A tryptophan in a loop rich in aromatic residues, near the end of the chain, is the landmark of this site on group IID secretory phospholipase A2 (isoform X1) from Grammomys surdaster.

Target: MWAAAGWTLSESGGLRLLIGVTATQGGLLNLNKMVNHMTGKKAAFNYWPYGCHCGLGGKGQPKDATDWCCQKHDCCYAHLKTDGCRSLTDNYKYSISQGVIQCSDRGSWCERQLCACDKEVALCLKQNLDSFNKRLRYYWRPHCKGKTPTC

Starting minibinder, 69 residues: NNLSPEEKQEKKEELRAMLIRVKELKDAGKDEEGEKEQLAFYKLMEYYVDRGYVDEDEVLLEQVEILKN

Predicted starting complex, target first:
Amino acid sequence: MWAAAGWTLSESGGLRLLIGVTATQGGLLNLNKMVNHMTGKKAAFNYWPYGCHCGLGGKGQPKDATDWCCQKHDCCYAHLKTDGCRSLTDNYKYSISQGVIQCSDRGSWCERQLCACDKEVALCLKQNLDSFNKRLRYYWRPHCKGKTPTC
Amino acid sequence: NNLSPEEKQEKKEELRAMLIRVKELKDAGKDEEGEKEQLAFYKLMEYYVDRGYVDEDEVLLEQVEILKN
């Protein structure tokens, strides 16, 4: 079902409408581009299939610092979901200049919080690039063991 | 690139079909089979994106659409 109706109009409706045309998918595209920019790696190949908690879903003990970034991001999204936000479809605006991520302060509360979740994981992944382990890419998730951390 | 628009569309549909299979397997409780298909999806997507056969953003949008139901 279309969730494109999740966008809301603002004083700059033209720009919001353009973003709204991609609103059903905008949050994931924003996250992907943000991580690509901050880490210098294509997130689709380096992070979405990484470890036990990066990408969709997650269980077991995080494998390393990079995987912990993703676990915390999962928790951030889960918290927003209990507050009624739609993390995959809510679209926010942001900019990056000289490695600084600036979330727009003009969006809805959910858009602002979603941007904050994504900014936090992008920075966390960048900060842990030194320990990034390419052998954890395409990790076989049934081998994820141990207690799944609580949020 | 070196593929026709029709050939590129075929690659997109192949990736889409894989995503649908992943969802169907996981919905059926076949988690290990679903994970195997999902890993195959990511590897094939990397291969196609690297060669310009598909656009990364378009595939990610398909993924969201399929998972959202």
């Amino acid at each position: 079902m279309w969730a494109a109706a999740g966008w809301t109009l603002s004083e700059s409706g033209g720009l919001r409408l353009l973003i709204g045309v991609t609103a059903t998918q905008g949050g994931l595209l924003n996250l992907n581009k943000m991580v690509n920019h901050m880490t210098g790696k294509k997130a689709a190949f380096n992070y979405w299939p990484y470890g036990c908690h990066c990408g969709l879903g997650g269980k077991g003990q995080p494998k390393d610092a990079t995987d912990w970034c993703c676990q915390k991001h999962d928790c951030c999204y889960a918290h927003l979901k209990t507050d009624g936000c739609r993390s995959l479809t809510d679209n926010y605006k942001y900019s990056i200049s000289q490695g600084v991520i600036q979330c727009s302060d003009r969006g809805s509360w959910c858009e602002r919080q979603l941007c904050a979740c994504d900014k936090e994981v992008a920075l966390c992944l960048k900060q842990n690039l030194d320990s990034f382990n390419k052998r954890l890419r395409y990790y076989w998730r049934p081998h994820c063991k141990g207690k799944t951390p609580t949020c | 690139n070196n593929l026709s628009p029709e050939e590129k569309q075929e690659k997109k549909e192949e990736l889409r079909a894989m995503l649908i299979r992943v969802k169907e397997l996981k919905d059926a409780g076949k988690d290990e089979e679903g994970e195997k298909e999902q890993l195959a999806f990511y590897k094939l997507m990397e291969y196609y994106v690297d060669r310009g056969y598909v656009d990364e953003d378009e595939v990610l949008l398909e993924q969201v659409e399929i998972l959202k139901n």

All structures and binding effects here were computed, and none was measured. At the start, the binder's second helix lay against that tryptophan, Trp140, and the target's Tyr138 and Phe45, while its third helix met the target's Leu28, Leu29 and Asn32. Each step modified the best design so far.

## Step 1: Positions 45 and 46

Met45Leu and Glu46Asp, both in helix 2, sharply reduced predicted binding. Met45 had only grazed the target, but Glu46 had rested on target Phe45 and hydrogen-bonded to Tyr138. Aspartate may have been too short for that, though no reliable pose emerged to check. Both swaps were dropped.

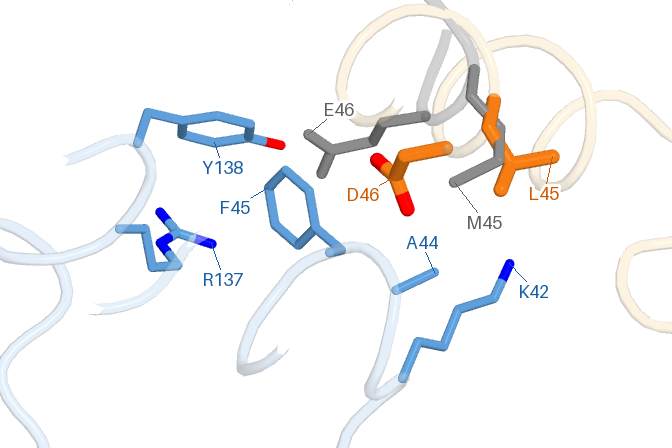
Glu46Asp and Met45Leu near target Phe45 and Tyr138, with old side chains gray, new ones orange and target residues blue. In every panel, a dashed line is a polar contact in that particular model; the text goes by what most predictions agree on, which may be fewer bonds.

## Step 2: Positions 42 and 46

The calculation disfavored Tyr42Ile with Glu46Thr, and neither stayed. In helix 2, Tyr42 had lain against the target's Trp48, Pro49 and Tyr138. Two short, branched residues removed both its ring and the neighboring carboxylate, but the pose was too uncertain to say which mattered.

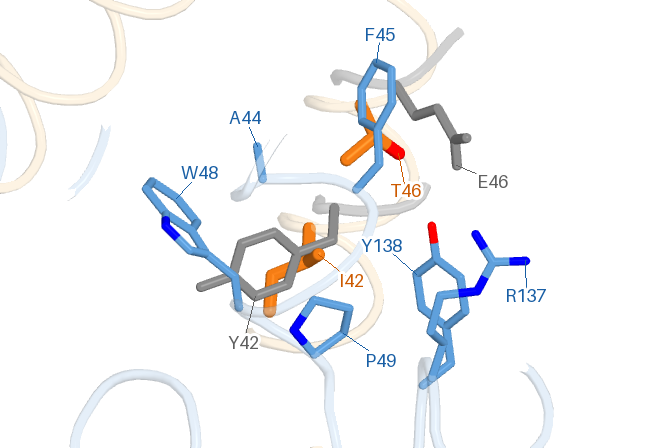
Tyr42Ile and Glu46Thr beside target Phe45, Trp48, Pro49 and Tyr138.

## Step 3: Position 45

Met45Val alone improved predicted binding and was kept. Valine made only glancing contact with target Phe45, but the binder shifted: its Val49 and Glu56 reached target Lys42, and Glu56 gained a hydrogen bond to Asn36. The smaller side chain probably helped indirectly, letting the helices settle differently.

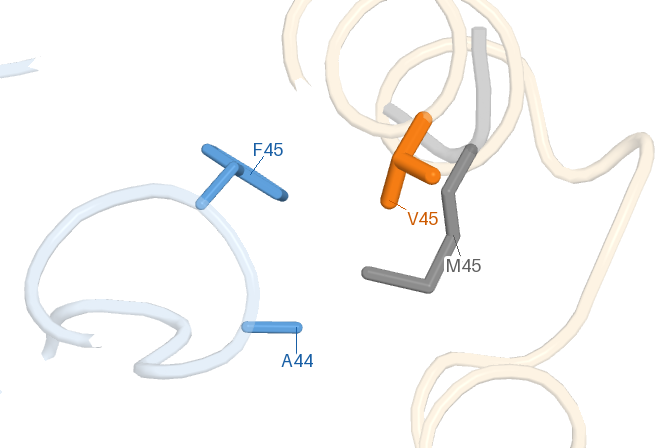
Met45Val next to target Ala44 and Phe45.

## Step 4: Positions 46 and 57

Glu46Tyr in helix 2 and Asp57Gln in helix 3 were together predicted to be harmful and were discarded. Tyr46 still met target Phe45 but lacked glutamate's salt bridge to Arg137 and hydrogen bond to Tyr138. Gln57 lay against target Leu29 and Lys33, without the former salt bridge to Lys33. The lost charge pairs may have contributed, although the pose also moved.

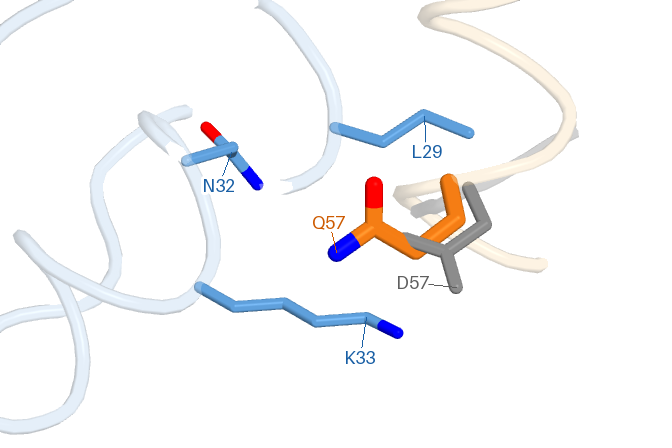
Asp57Gln near target Leu29, Asn32 and Lys33, with the old binder laid onto the new pose.

## Step 5: Positions 42 and 63

Predicted binding improved with Tyr42Phe and Gln63Ile, so both were carried forward. Phe42 retained the tyrosine's contacts, while Ile63 in helix 3 packed against target Trp48, which glutamine had only brushed. That nonpolar contact is a plausible source of the gain, which came even though the binder's Asp57 lost its salt bridge.

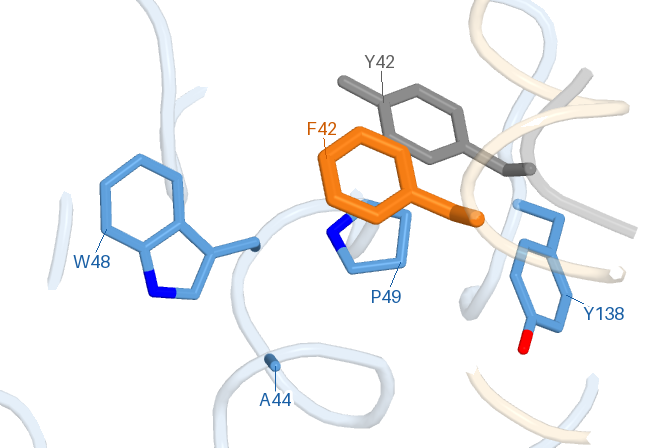
Tyr42Phe among target Trp48, Pro49 and Tyr138.

## Step 6: Positions 22 and 43

Val22Ile in helix 1 and Lys43Asp in helix 2 were strongly disfavored by the calculation and set aside. Neither residue at position 22 held a lasting contact with the target. Lys43 had leaned on target Tyr138, which aspartate scarcely reached in the shifted pose. Lysine's length or its positive charge may suit that ring.

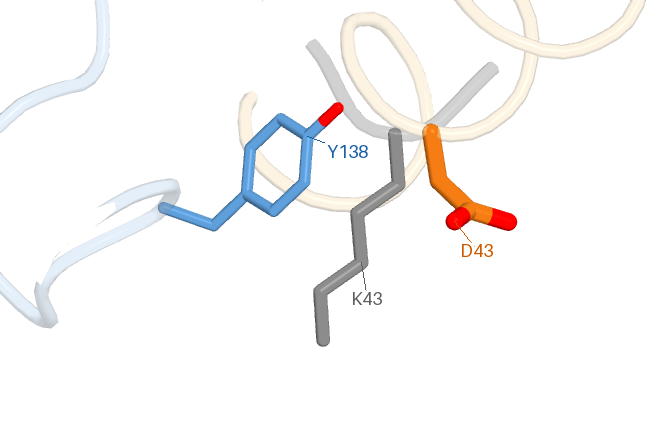
Lys43Asp beside target Tyr138.

## Step 7: Position 39

Leu39Thr, in helix 2, greatly reduced predicted binding and was not kept. Leucine had touched both Tyr138 and Trp140 of the target, whereas threonine reached only Tyr138. At this stage, the design seems to have depended on leucine to cover the tryptophan.

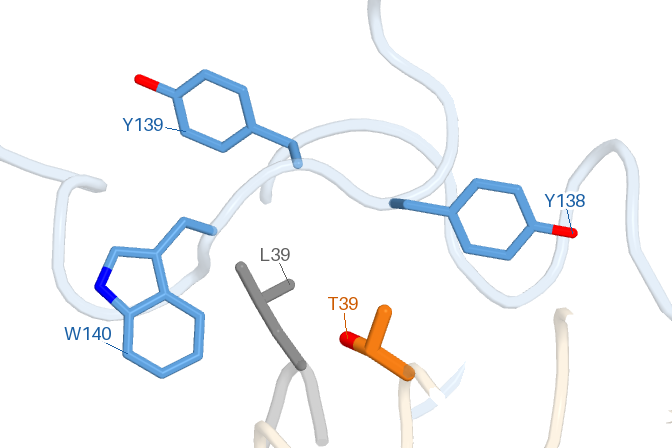
Leu39Thr near target Tyr138, Tyr139 and Trp140.

## Step 8: Positions 35 and 56

Glu35Arg in helix 2 and Glu56Leu in helix 3 were predicted to be very harmful, and both were abandoned. Glu35 had packed against target Trp140, Arg141 and Pro142. In a shifted pose, arginine bonded to the backbone of target Gly51 and Cys54 but brought its positive charge close to Arg141. Leu56 touched target Ala44 and Phe45, yet could not replace glutamate's hydrogen bonds to Asn32, Asn36 and the backbone of Ala43 and Ala44. Either change could have been costly.

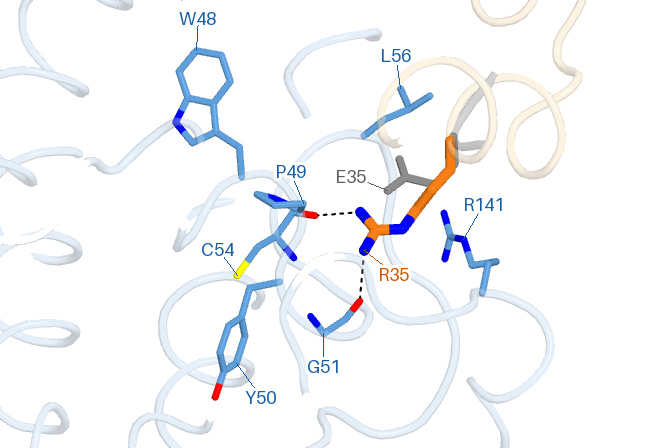
Glu35Arg near target Gly51, Cys54 and Arg141, with the old binder laid onto the new pose.

## Step 9: Position 35

On its own, Glu35Ile reduced predicted binding, so glutamate stayed. Isoleucine kept target Trp140 but lost Arg141 and Pro142. As the binder moved, its Glu32, Lys36 and Leu39 left the tryptophan, and Lys26 and Asp31 took their place, apparently without making up the loss.

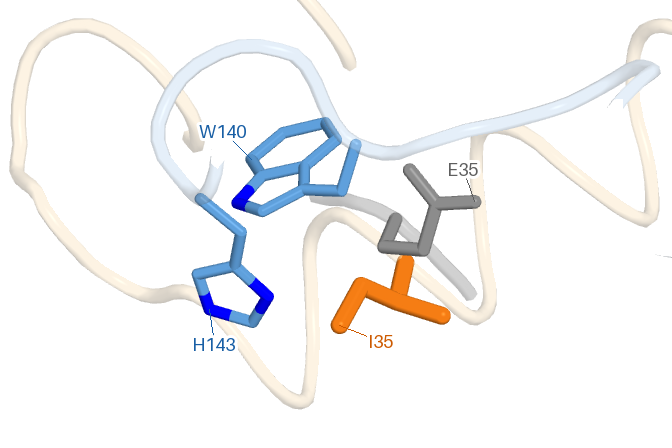
Glu35Ile near target Trp140 and His143, with the old binder laid onto the new pose.

## Step 10: Positions 43 and 57

The calculation heavily disfavored Lys43Glu with Asp57Gln, and the pair was dropped. The pose shifted, but position 43 still met target Tyr138 and position 57 still met Leu29, so the contacts explain little. An acid at 43 and glutamine at 57 had each appeared in an earlier disfavored pair, leaving both suspect.

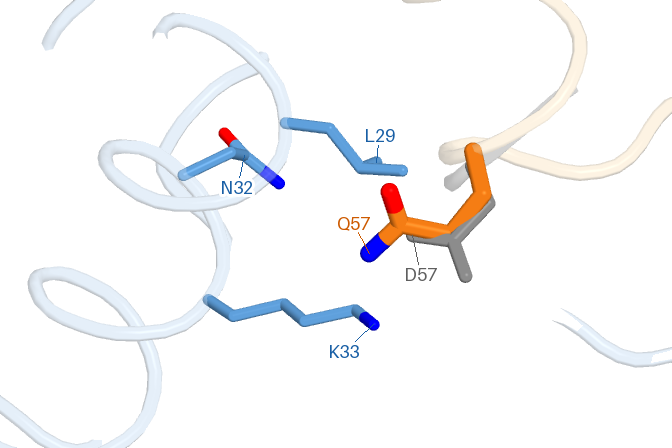
Asp57Gln beside target Leu29, Asn32 and Lys33.

## Step 11: Positions 38 and 39

Gln38Tyr and Leu39Asn, neighbors in helix 2, were predicted to be helpful and entered the best design so far. Gln38 had hardly touched the target, whereas tyrosine packed against its Pro49, Tyr138, Tyr139 and Trp140. Asn39 gave up most of leucine's contact. The binder shifted, bringing its Val22, Lys26 and Asp31 to Trp140. The new ring probably took over leucine's job, which would explain why losing leucine was tolerated here but not in step 7.

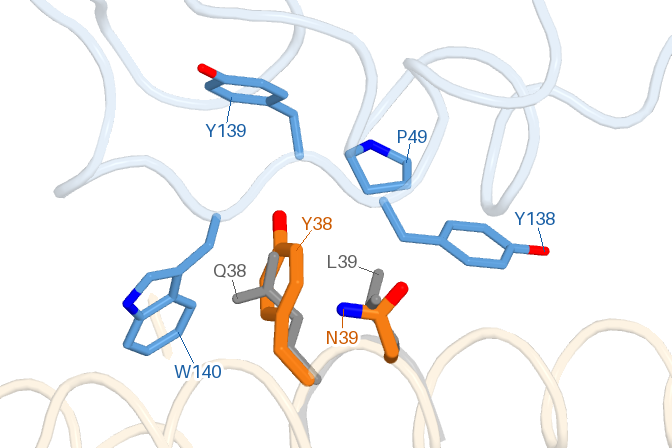
Gln38Tyr and Leu39Asn near target Pro49, Tyr138, Tyr139 and Trp140, with the old binder laid onto the new pose.

## Step 12: Positions 42 and 68

Phe42Tyr and Lys68Pro improved predicted binding, and both were retained. The restored tyrosine met the same target residues as phenylalanine: Phe45, Pro49 and Tyr138. In the binder's tail, proline, like lysine, only skimmed target Leu56. Elsewhere, the binder's Lys26 reached Pro142 and its Leu60 reached Ala44, but the contacts do not show which swap helped.

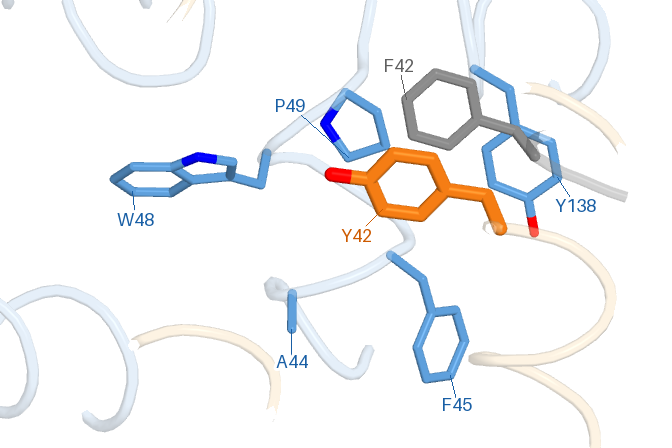
Phe42Tyr among target Phe45, Pro49 and Tyr138.

## Step 13: Positions 38 and 63

Predicted binding fell steeply with Tyr38Ile and Ile63Arg, so neither was adopted. Ile38 kept target Trp140 but lost Tyr138 and Tyr139, suggesting that a broad ring was needed to span them. Position 63 made only slight contact before and after, though the shift also cost helix 3 the hydrogen bond from its Asp57 to target Asn32.

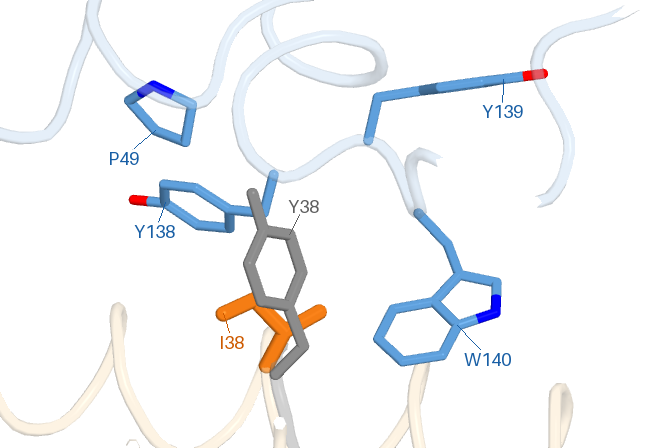
Tyr38Ile near target Tyr138, Tyr139 and Trp140.

## Step 14: Positions 49 and 62

Val49Gln in helix 2 and Glu62Tyr in helix 3 were strongly disfavored by the calculation and left behind. Gln49 kept valine's contacts with target Lys42 and Phe45 and added a hydrogen bond to the lysine. Tyr62, however, lost the salt bridge to target Arg16, and the binder's Tyr42 and Glu46 came off Phe45. Those losses may have outweighed the new bond.

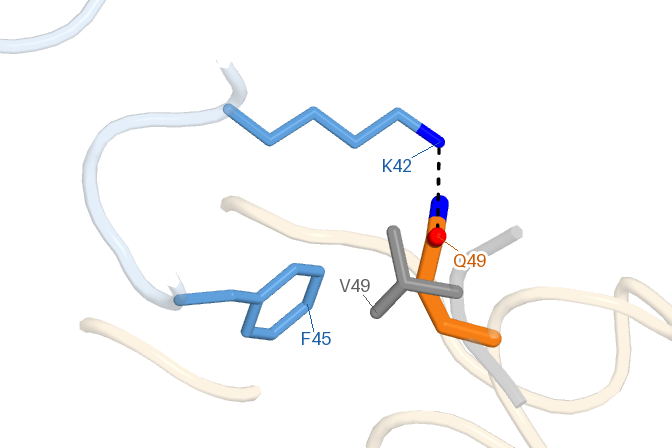
Val49Gln beside target Lys42 and Phe45.

## Step 15: Position 35

Glu35Asp was predicted to be very harmful and was rejected. Aspartate hydrogen-bonded to target Trp140 and touched Pro142, but the binder shifted and lost the Asp31 bond to Trp140, the Lys26 contact with Pro142 and the Tyr38 contact with Tyr138. The shorter acid seems to have gained its bond at its neighbors' expense.

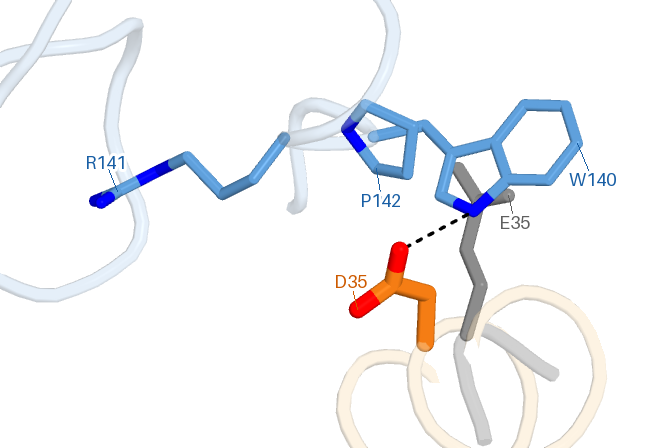
Glu35Asp near target Trp140, Arg141 and Pro142.

## Step 16: Positions 42 and 43

Tyr42Leu with Lys43Ile brought a large drop in predicted binding, and both were discarded. The original residues had each packed against target Tyr138, and no dependable pose was found without them. As in step 2, the result fits a need for a ring at 42, but a second swap clouds the inference.

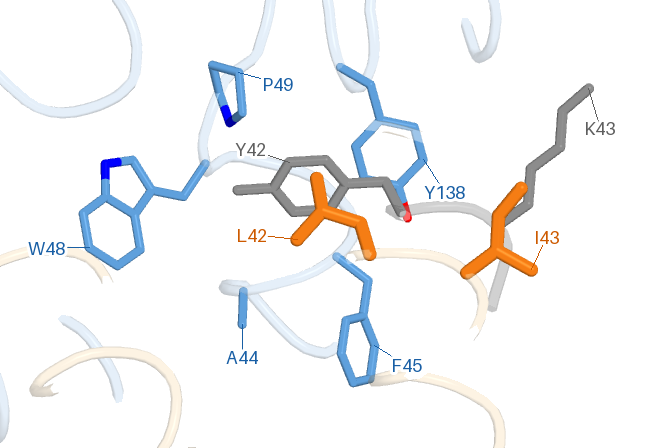
Tyr42Leu and Lys43Ile near target Phe45, Pro49 and Tyr138.

## Step 17: Position 60

The calculation strongly disfavored Leu60Lys, in helix 3, and leucine remained. It had nestled among the target's Leu28, Asn32, Ala44 and Trp48. Burying a charge in that largely nonpolar hollow would probably be expensive, though the variant gave no trustworthy pose to inspect.

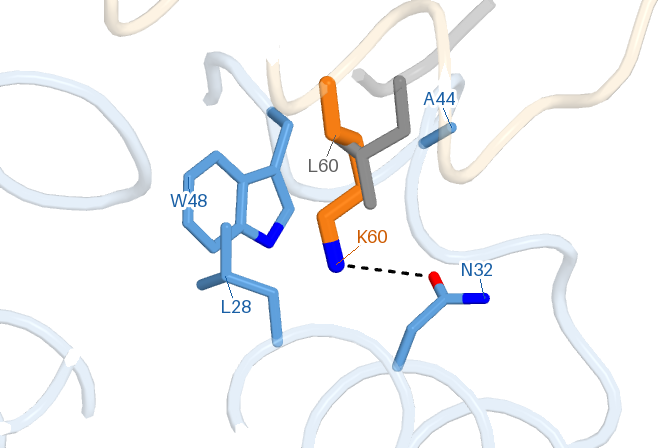
Leu60Lys among target Leu28, Asn32, Ala44 and Trp48.

## Step 18: Positions 35 and 46

Glu35Ala and Glu46Lys left predicted binding about unchanged and were not carried forward. In a shifted pose, Ala35 still touched target Trp140, and Lys46 still rested on Phase45's ring without glutamate's bonds to Arg137 and Tyr138. Unless the swaps offset each other, neither acid was essential by now, which cautions against blaming position 46 alone for earlier losses.

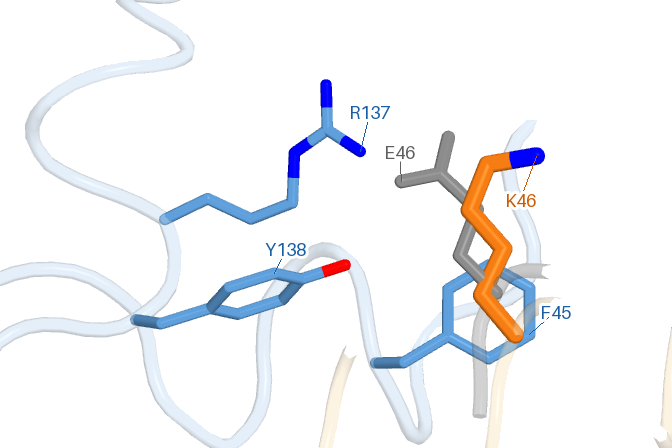
Glu46Lys near target Phe45, Arg137 and Tyr138.

## Step 19: Positions 31 and 39

Asp31Tyr and Asn39Met, both in helix 2, were predicted to be harmless, but with no clear gain they were not kept. Asp31 had hydrogen-bonded to target Trp140 and His143. Tyr31 instead made a backbone hydrogen bond to Trp140 and packed against it and Pro142, while the binder's Glu35 picked up His143, apparently an even trade. Met39, like asparagine, only grazed target Tyr138.

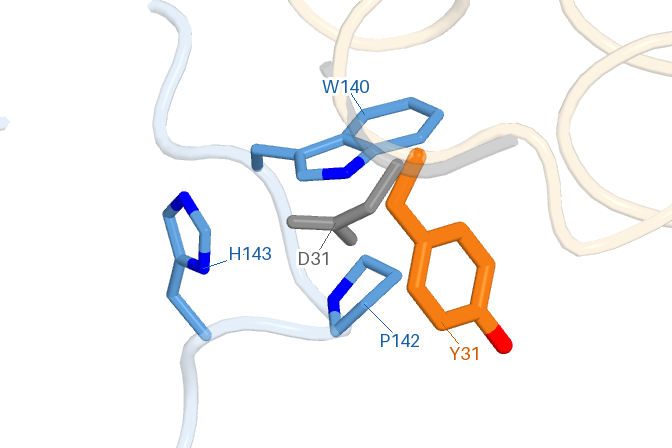
Asp31Tyr near target Trp140, Pro142 and His143.

## The final design

The best design overall came from step 12: NNLSPEEKQEKKEELRAMLIRVKELKDAGKDEEGEKEYNAFYKLVEYYVDRGYVDEDEVLLEIVEILPN

It differed from the start by Gln38Tyr, Leu39Asn, Met45Val, Gln63Ile and Lys68Pro. Its predicted binding was much improved and its interface was confidently modelled, although Arg16 of the binder sat near the like-charged Arg16 of the target.

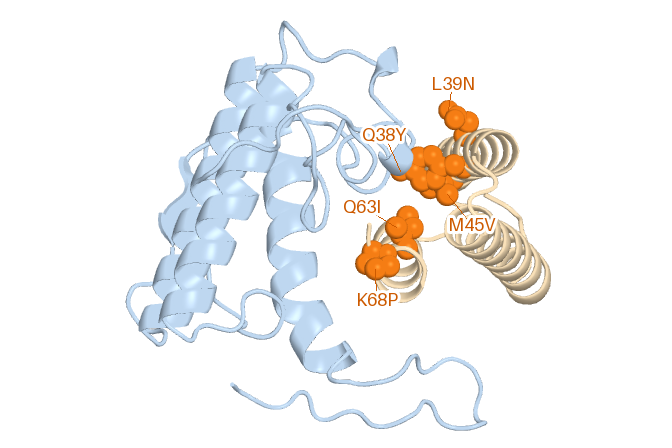
The final complex, target pale blue and binder pale orange, with side chains that differ from the start as orange spheres.

## What this target wants

The predictions favor covering the target's aromatic residues with rings: tyrosine at binder position 38 across Tyr138, Tyr139 and Trp140, and tyrosine or phenylalanine at 42 against Phase45, Pro49 and Tyr138. They also favor a compact valine at binder position 45 and leucine at 60, in the hollow beside target Leu28 and Trp48.

Around that core, the favored binder has Lys43 against target Tyr138, Glu56 bonding to Asn32, Asn36 and the nearby loop backbone, and Glu62 paired with Arg16, although these were only tested in paired swaps. Binder positions 31 and 46 appear more flexible, as does 39 once Tyr38 is present.

The calculations argue against lysine at binder position 60, aspartate or isoleucine at 35, and threonine at 39 when no ring occupies 38. Less certainly, they disfavor acids at 43 and aliphatic replacements for either ring. A new hydrogen bond is no guarantee of predicted improvement when it comes with lost contacts around it.